Target, an AsnC family transcriptional regulator from Actinomycetota: MVEAFLLIQCDMGTGAAVTGEIRKVPGVVLAHYVTGPYDLVARVEAEDLGTLSKLVDEVQLVPGVTRTMTCPILKV

Starting antibody Fv: VH: EVKLQQSGAELARPGTSVKLSCKASGYLSTRTLFQWIKQRPGQGLEWIGAVIWRSGVTRFSQKFKGKATLTADKSSSTAYMQLSSLSSEDSAVYFCARRVVEVSDRTYYIGMYWGQGTSVTVSA VL: DIVMTQSQKFMSTSIGDRVSITCKASQNIYFFLAWYQQKPGQSPKLLIYSASNRNTGVPDRFIGSESGTDFTLTISNMQSEDLADYFCQQLSPLDGAFGAGTKLELK

The predicted pose of the binder on its target:
Amino acid sequence: MVEAFLLIQCDMGTGAAVTGEIRKVPGVVLAHYVTGPYDLVARVEAEDLGTLSKLVDEVQLVPGVTRTMTCPILKV
Amino acid sequence: EVKLQQSGAELARPGTSVKLSCKASGYLSTRTLFQWIKQRPGQGLEWIGAVIWRSGVTRFSQKFKGKATLTADKSSSTAYMQLSSLSSEDSAVYFCARRVVEVSDRTYYIGMYWGQGTSVTVSA
Amino acid sequence: DIVMTQSQKFMSTSIGDRVSITCKASQNIYFFLAWYQQKPGQSPKLLIYSASNRNTGVPDRFIGSESGTDFTLTISNMQSEDLADYFCQQLSPLDGAFGAGTKLELK
């Protein structure tokens, strides 16, 4: 099990719609429209890093998504 | 300019399978999705499913689960659809369409490129 | 699966008229909807993406709009070349259901 946060940047005015669509992607545990340099934060889980990469590819195909940053969660 | 060339017409017998191809010319970005659409004569468009170009992840409409299999071959820039257990209801034109999300800075647009269609005829 | 409903299969119109084609989604799809034009013997052509954005080369008389789950393609000043079948499609990456289509015909 791999867990990560995705930081997601969107086209202007698309945040609510993108958030709604991101929540439909399998493996997305939660997604929130936020303030800051990124527009959305999603927490995701995947079986392995390869599956995580496939999840990110699906997110990037959502209309309105312009940039993603994948931040794997470290156990400390 | 991206062009899609679909394979030639198919004549098949009931109970057999066919494999249709959709070859892309030009660059295919990672934000590319190939979808497949059925159209029976004089009828509307039915979405069969899609494959994400980079990852190979597929989704299907409920009607076509178990009927269609979608794959992508990056080395040949070709998407494939296999239709199994053919019946007369499968006689139709089948389109492939490439959808791409183009991104420039913080804006996006949708590119949509259609193949010419492949006719499949299933007859006894 | 999400169902896209185009309640009018045929619409009769005249050159120069304003015509509106409707499409209703079975659940909230936000602006994730496309409109296509198809003429006999041809592949569909993208007109509108994301509910209201005209594709490159599409005349200004084609206007896409939305209200909740109701989507409308309006053709102002209808031209003879606009006689065709029109389809809506959901733009989800992995759920691309089409409406059944609306054929525009001359009166």

H: and L: mark the antibody's heavy and light chains, each numbered sequentially; unprefixed residues belong to the target. The site spans two helical stretches, Thr14 to Glu21 and Lys54 to Leu61, the loop from Val62 to Val65, and nearby Asp11 and Thr66. Nothing here is measured: every structure and outcome is a computed prediction. Each trial modifies the incumbent, the best design so far.

## Trial 1

H:R31K with L:L94F: keep, cut, or indifferent?

Result: Cut; predicted binding worsens. In CDR-H1, H:Arg31 hydrogen-bonds to the backbone of Gln60, Val65 and Thr66. Lysine keeps the charge and the packing against Gln60 but loses those bonds, probably because it lacks arginine's broad array of donors. In CDR-L3, L:Phe94 rests on Glu58, which leucine only grazes.

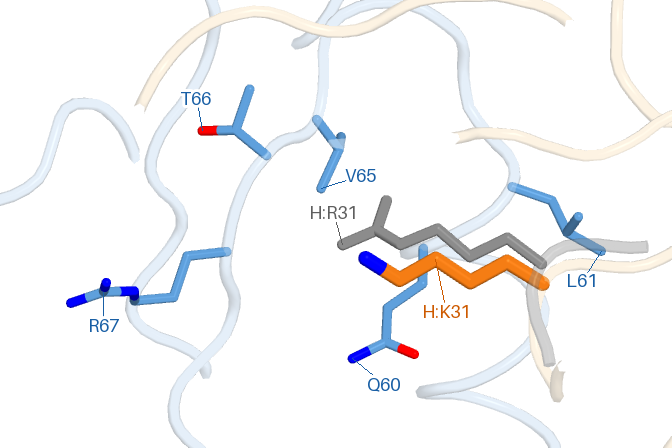
H:R31K near Gln60, Val65 and Thr66, with the old side chain gray, the new one orange and target residues blue. These views use one predicted model apiece and draw its polar contacts as dashes; the description keeps to bonds found in a majority of the models.

## Trial 2

Is binding better after H:S55R and L:Y30F, or not?

Result: Not; it is predicted to be worse. In CDR-H2, H:Arg55 retains serine's contacts with Lys54 and Asp57 and adds a salt bridge to Asp57. In CDR-L1, L:Phe30 stays on Ala17 and reaches Gly20, while L:Pro93 leaves Val62. A new salt bridge evidently does not guarantee improvement.

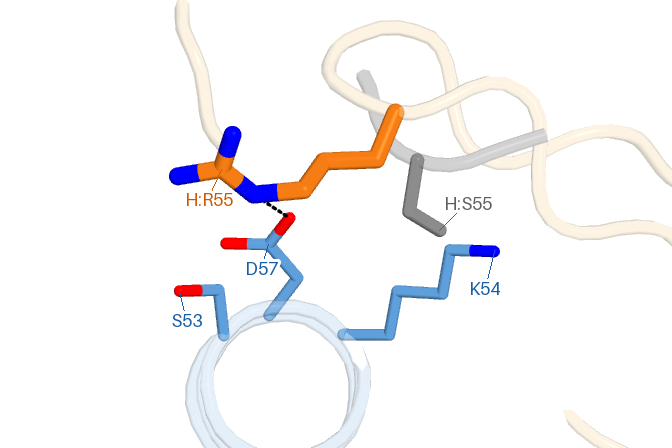
H:S55R beside Ser53, Lys54 and Asp57.

## Trial 3

Is the variant with H:R31K, H:R54N and L:L94F a stronger binder than the incumbent?

Result: No, it is modelled as weaker. H:Asn54 adds a hydrogen bond to Asp57, where arginine only packs, and L:Phe94 touches Val25 and Glu58. Neither appears to compensate for H:Lys31, which again lacks the backbone bonds.

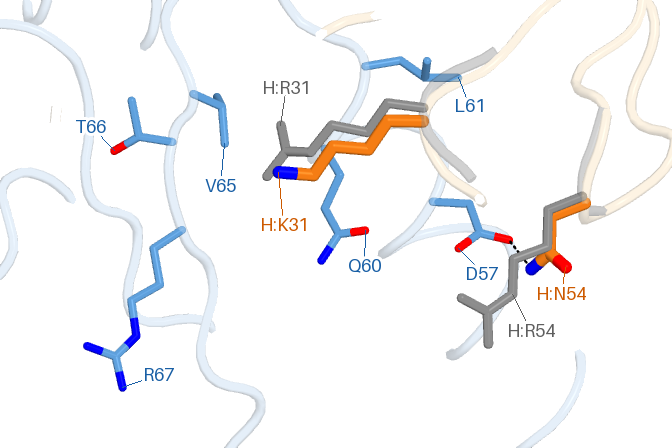
H:R31K and H:R54N with Asp57, Gln60, Val65 and Thr66.

## Trial 4

Can H:R54H, H:V57Q and L:L91Y be regarded as beneficial for engaging the target?

Result: No, they are predicted to be highly detrimental. In the incumbent, H:Arg54 lies against Asp57, H:Val57 against Lys54, and L:Leu91 just brushes Pro63. The variant cannot be placed reliably, so its contacts offer no explanation.

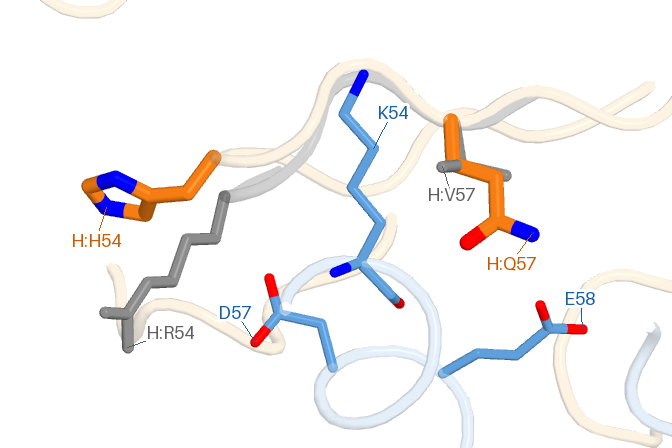
H:R54H and H:V57Q near Lys54, Asp57 and Glu58, overlaid on the earlier pose.

## Trial 5

What is the call on H:S55Q with L:L91F: keep, cut, or indifferent?

Result: Cut; computed binding declines. H:Gln55 gains hydrogen bonds to Ser53 and Asp57, and L:Phe91, like leucine, hardly meets Pro63. Elsewhere, H:Arg54 loses its packing on Asp57, H:Thr107 on Asp11 and H:Ile110 on Pro63. These scattered losses may outweigh the local gain.

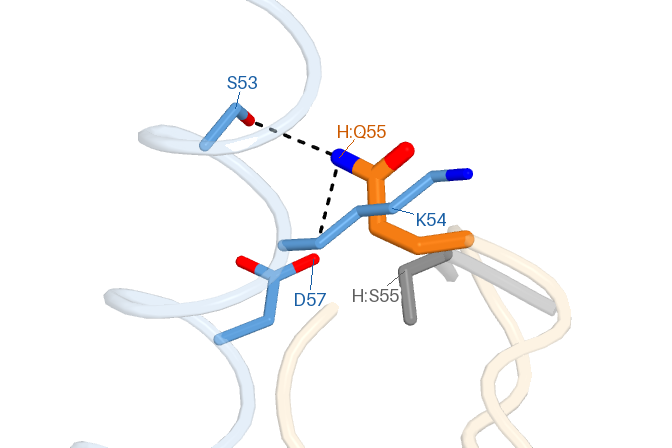
H:S55Q beside Ser53, Lys54 and Asp57.

## Trial 6

Does binding improve after H:T30K and H:V101I, or not?

Result: It does, by prediction, and this variant becomes the incumbent. In CDR-H3, H:Ile101 keeps valine's contact with Leu61 and extends to Pro63, plausibly covering more nonpolar surface with its extra carbon. H:Lys30 grazes Gln60, whereas threonine has no stable contact, and H:Thr107 comes off Asp11. Either substitution could be responsible.

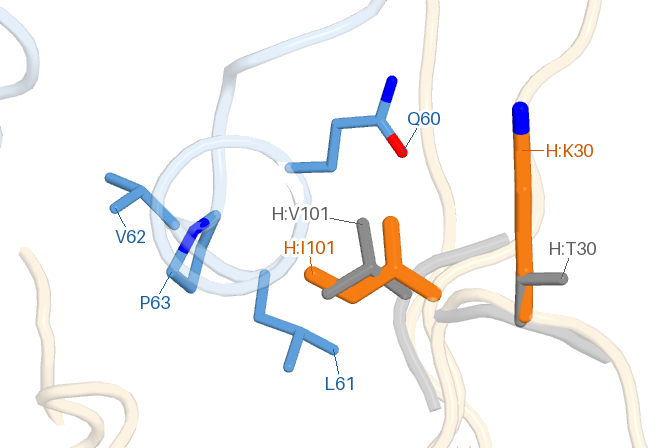
H:V101I and H:T30K near Gln60, Leu61 and Pro63.

## Trial 7

Does the variant with H:S55Y and H:V103I bind more strongly than the incumbent?

Result: No, it is expected to be far weaker. H:Ser55 sits against Lys54 and Asp57, and H:Val103 against Thr66. Both replacements are larger and might crowd the interface, but no trustworthy pose emerges to confirm this.

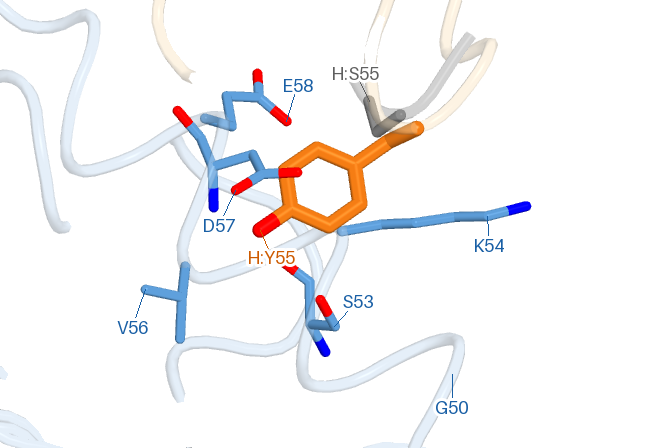
H:S55Y near Ser53, Lys54 and Asp57, overlaid on the earlier pose.

## Trial 8

Do L:Y30K and L:L94K benefit engagement of the target?

Result: No, predicted binding suffers badly. L:Tyr30 lies on Ala17 and L:Leu94 on Glu58. Lysine could in principle pair with Glu58, though it seems a poor cover for Ala17's methyl group. The variant's placement is too uncertain to test either idea.

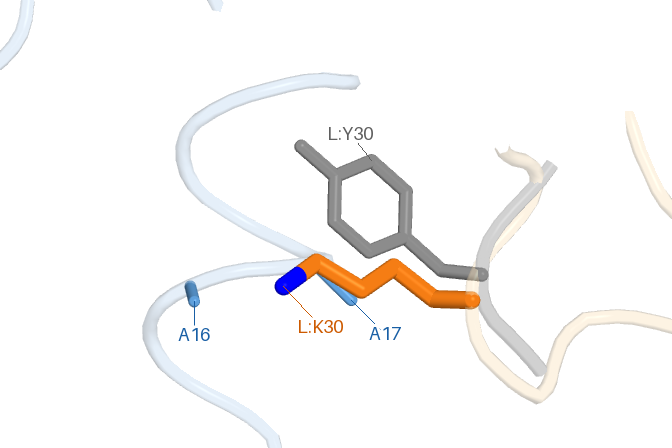
L:Y30K near Ala16 and Ala17, overlaid on the earlier pose.

## Trial 9

Keep, cut, or indifferent for H:I110E with L:F32G?

Result: Cut; modelled binding worsens greatly. H:Ile110 contacts Pro63, while L:Phe32 spans Ala17, Glu21, Val62 and Pro63. No dependable pose remains. Removing the ring and putting a charge near proline probably both undermine packing on this largely nonpolar patch.

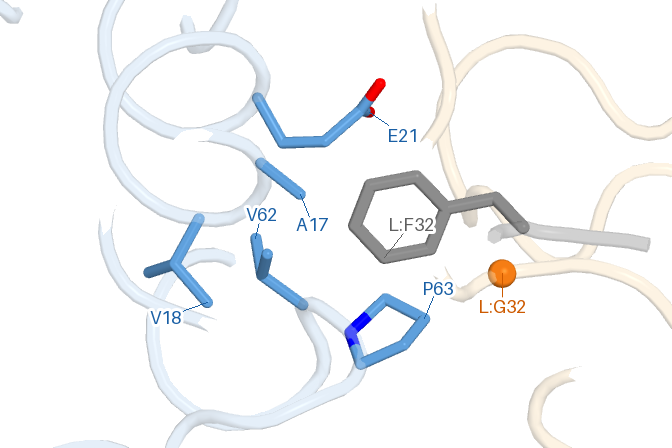
L:F32G with Ala17, Glu21, Val62 and Pro63.

## Trial 10

Is binding better after L:F31Y, L:F32M and L:L94F, or not?

Result: Better, yes, as predicted; these substitutions join the incumbent. L:Tyr31 preserves packing on Thr14, Ala17 and Pro63 and adds a hydrogen bond to Pro63's backbone, which its hydroxyl makes possible. Flexible L:Met32 holds Glu21 and Pro63 but gives up Ala17 and Val62. L:Phe94 reaches beyond Glu58 to Lys24 and Val25, and L:Tyr30 picks up Ala16.

The credit cannot be divided. Still, L:L94F succeeding in this company points toward H:R31K as the problem in trials 1 and 3.

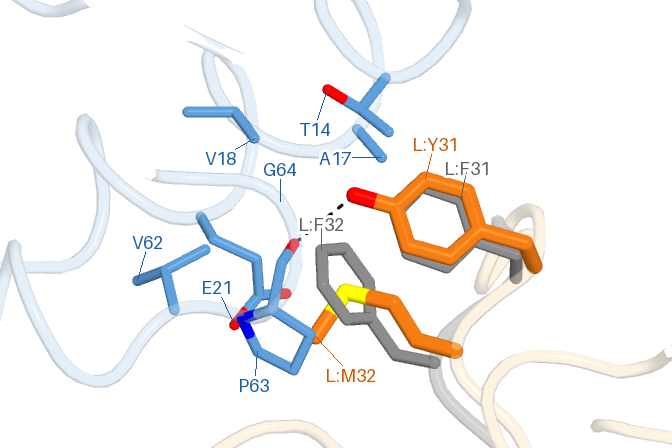
L:F31Y and L:F32M near Thr14, Ala17, Glu21 and Pro63.

## Trial 11

Is the variant with H:Y109R and L:L91Q a stronger binder than the incumbent?

Result: Yes, it is computed to be stronger and takes over as incumbent. Neither tyrosine nor arginine at H:109 contacts the target consistently, and L:Gln91 only skims Pro63, as leucine does. L:Pro93 gains Glu58, but H:Ile101 leaves Pro63, L:Phe94 leaves Lys24, and L:Ser92 loses its hydrogen bond to Glu21. These contacts do not explain the gain.

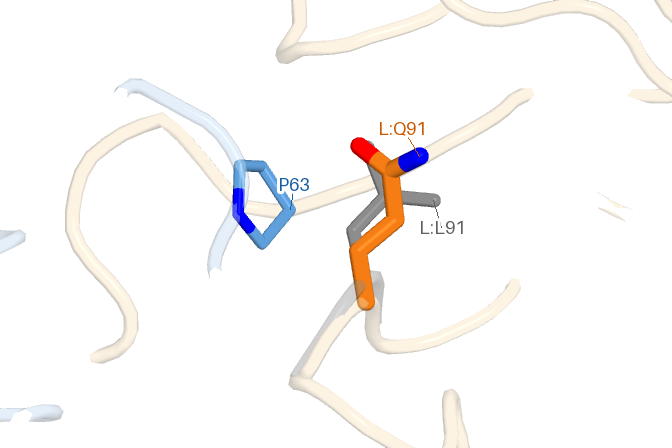
L:L91Q beside Pro63.

## Trial 12

Can H:R31L and H:R99F be considered beneficial for engaging the target?

Result: No, they are predicted to do major harm. H:Arg31 bonds to the backbone of Gln60, Val65 and Thr66, and H:Arg99 to that of Leu61. Leucine and phenylalanine side chains cannot donate hydrogen bonds, a likely reason the variant finds no reliable pose.

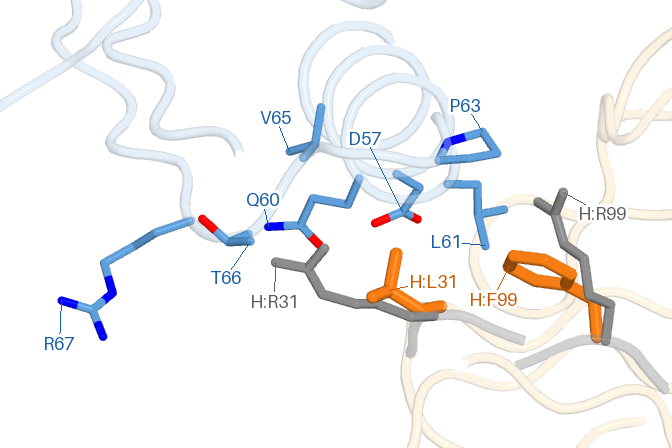
H:R31L and H:R99F near Gln60, Leu61, Val65 and Thr66, overlaid on the earlier pose.

## Trial 13

H:R59H with L:M32Y: keep, cut, or indifferent?

Result: Cut; expected binding drops sharply. H:Arg59's salt bridge with Glu58 becomes a hydrogen bond from shorter, usually neutral histidine. L:Tyr32 packs on Ala17, Glu21 and Pro63, as methionine does in the current incumbent, and bonds to Pro63's backbone, while L:Tyr31 loses its hold on Pro63 altogether.

L:Pro93 also leaves Glu58, although H:Ile101 regains Pro63 and L:Ser92 regains Glu21. The lost charge pair, competition between the tyrosines, or both may be at fault.

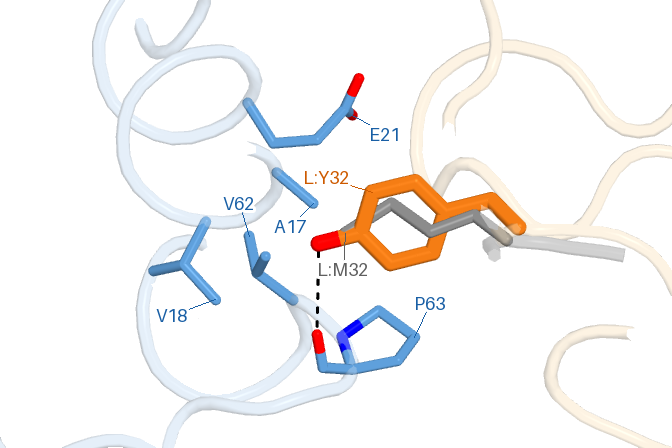
L:M32Y with Ala17, Glu21, Val62 and Pro63.

## Trial 14

Does binding improve after H:R59I and H:T107H, or not?

Result: Not; it is modelled as much worse. Isoleucine cannot reproduce H:Arg59's salt bridge with Glu58, and histidine replaces H:Thr107, which in the incumbent hydrogen-bonds to Asp11. The new pose is unresolved. Together with trial 13, this suggests that Glu58 needs a charged partner, though neither trial isolates that effect.

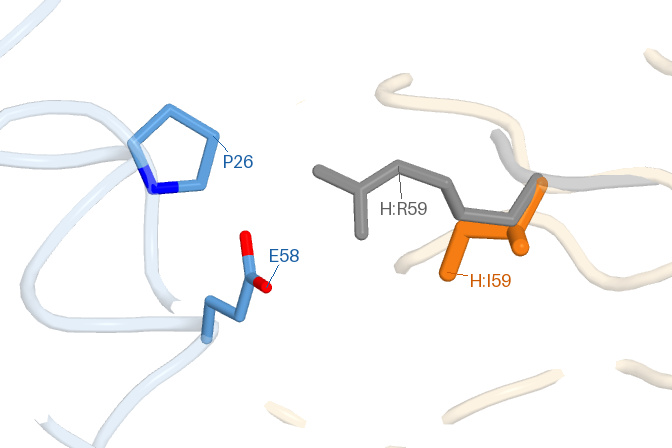
H:R59I near Pro26 and Glu58, overlaid on the earlier pose.

## Trial 15

Does the variant with H:R54N, H:S55F and L:S50G bind more strongly than the incumbent?

Result: No, it is predicted to be far weaker. H:Asn54 trades packing on Asp57 for a hydrogen bond, and H:Phe55 spreads from Lys54 onto Ser53 and Asp57. In CDR-L2, L:Gly50 loses serine's faint contact with Pro63. The antibody shifts, and L:Pro93 and L:Phe94 both leave Glu58. Bulk at H:55 may be displacing it.

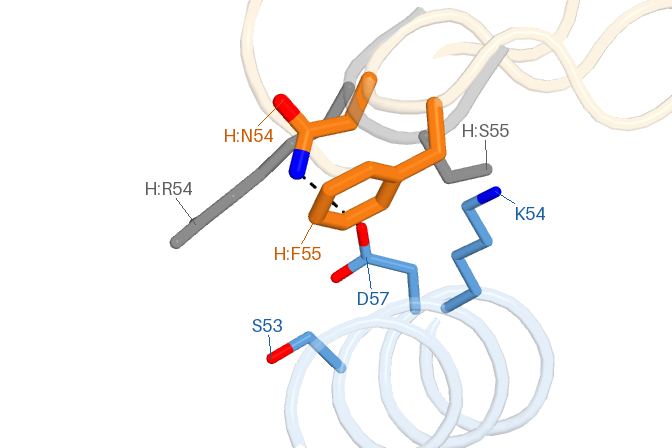
H:S55F and H:R54N beside Ser53, Lys54 and Asp57.

## What the target wants

The best design is the trial 11 variant: VH: EVKLQQSGAELARPGTSVKLSCKASGYLSKRTLFQWIKQRPGQGLEWIGAVIWRSGVTRFSQKFKGKATLTADKSSSTAYMQLSSLSSEDSAVYFCARRVIEVSDRTYRIGMYWGQGTSVTVSA VL: DIVMTQSQKFMSTSIGDRVSITCKASQNIYYMLAWYQQKPGQSPKLLIYSASNRNTGVPDRFIGSESGTDFTLTISNMQSEDLADYFCQQQSPFDGAFGAGTKLELK

It carries H:T30K, H:V101I, H:Y109R, L:F31Y, L:F32M, L:L91Q and L:L94F. It is predicted to bind far better than the starting antibody, with a confidently modelled interface.

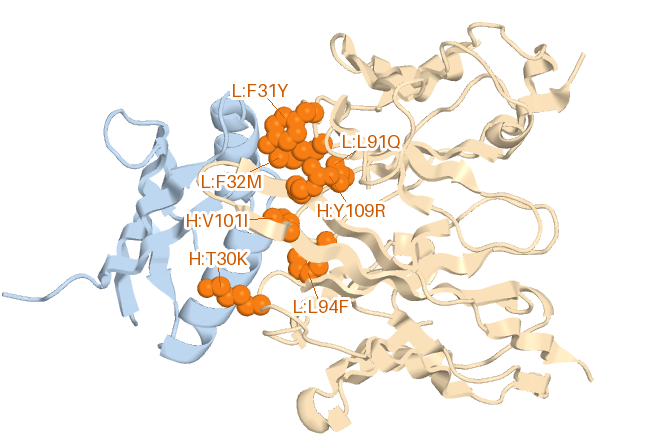
The whole final complex, with the target pale blue, the binder pale orange and side chains differing from the start as orange spheres.

The predictions favor arginines at H:31 and H:99 to bond with the exposed backbone of Gln60, Leu61, Val65 and Thr66, and at H:59 to pair with Glu58. They favor nonpolar packing around Leu61 and Pro63, supplied by H:Ile52, H:Ile101, H:Ile110, L:Met32 and L:Pro93. Tyrosines at L:30 and L:31 cover Ala17, the latter also bonding to Pro63's backbone, while L:Phe94 rests on Glu58, and H:Thr107 and H:Tyr108 attend to Asp11.

Because substitutions always come in groups, the cautions are inferences. The predictions disfavor replacing those arginines, enlarging H:Ser55, putting aromatic rings at L:91, and stripping side chains from or adding charge to the nonpolar patch at Ala17 and Pro63. Extra polar bonds to Asp57 appear only in losing variants, so preserving the overall fit looks more valuable than adding a contact there.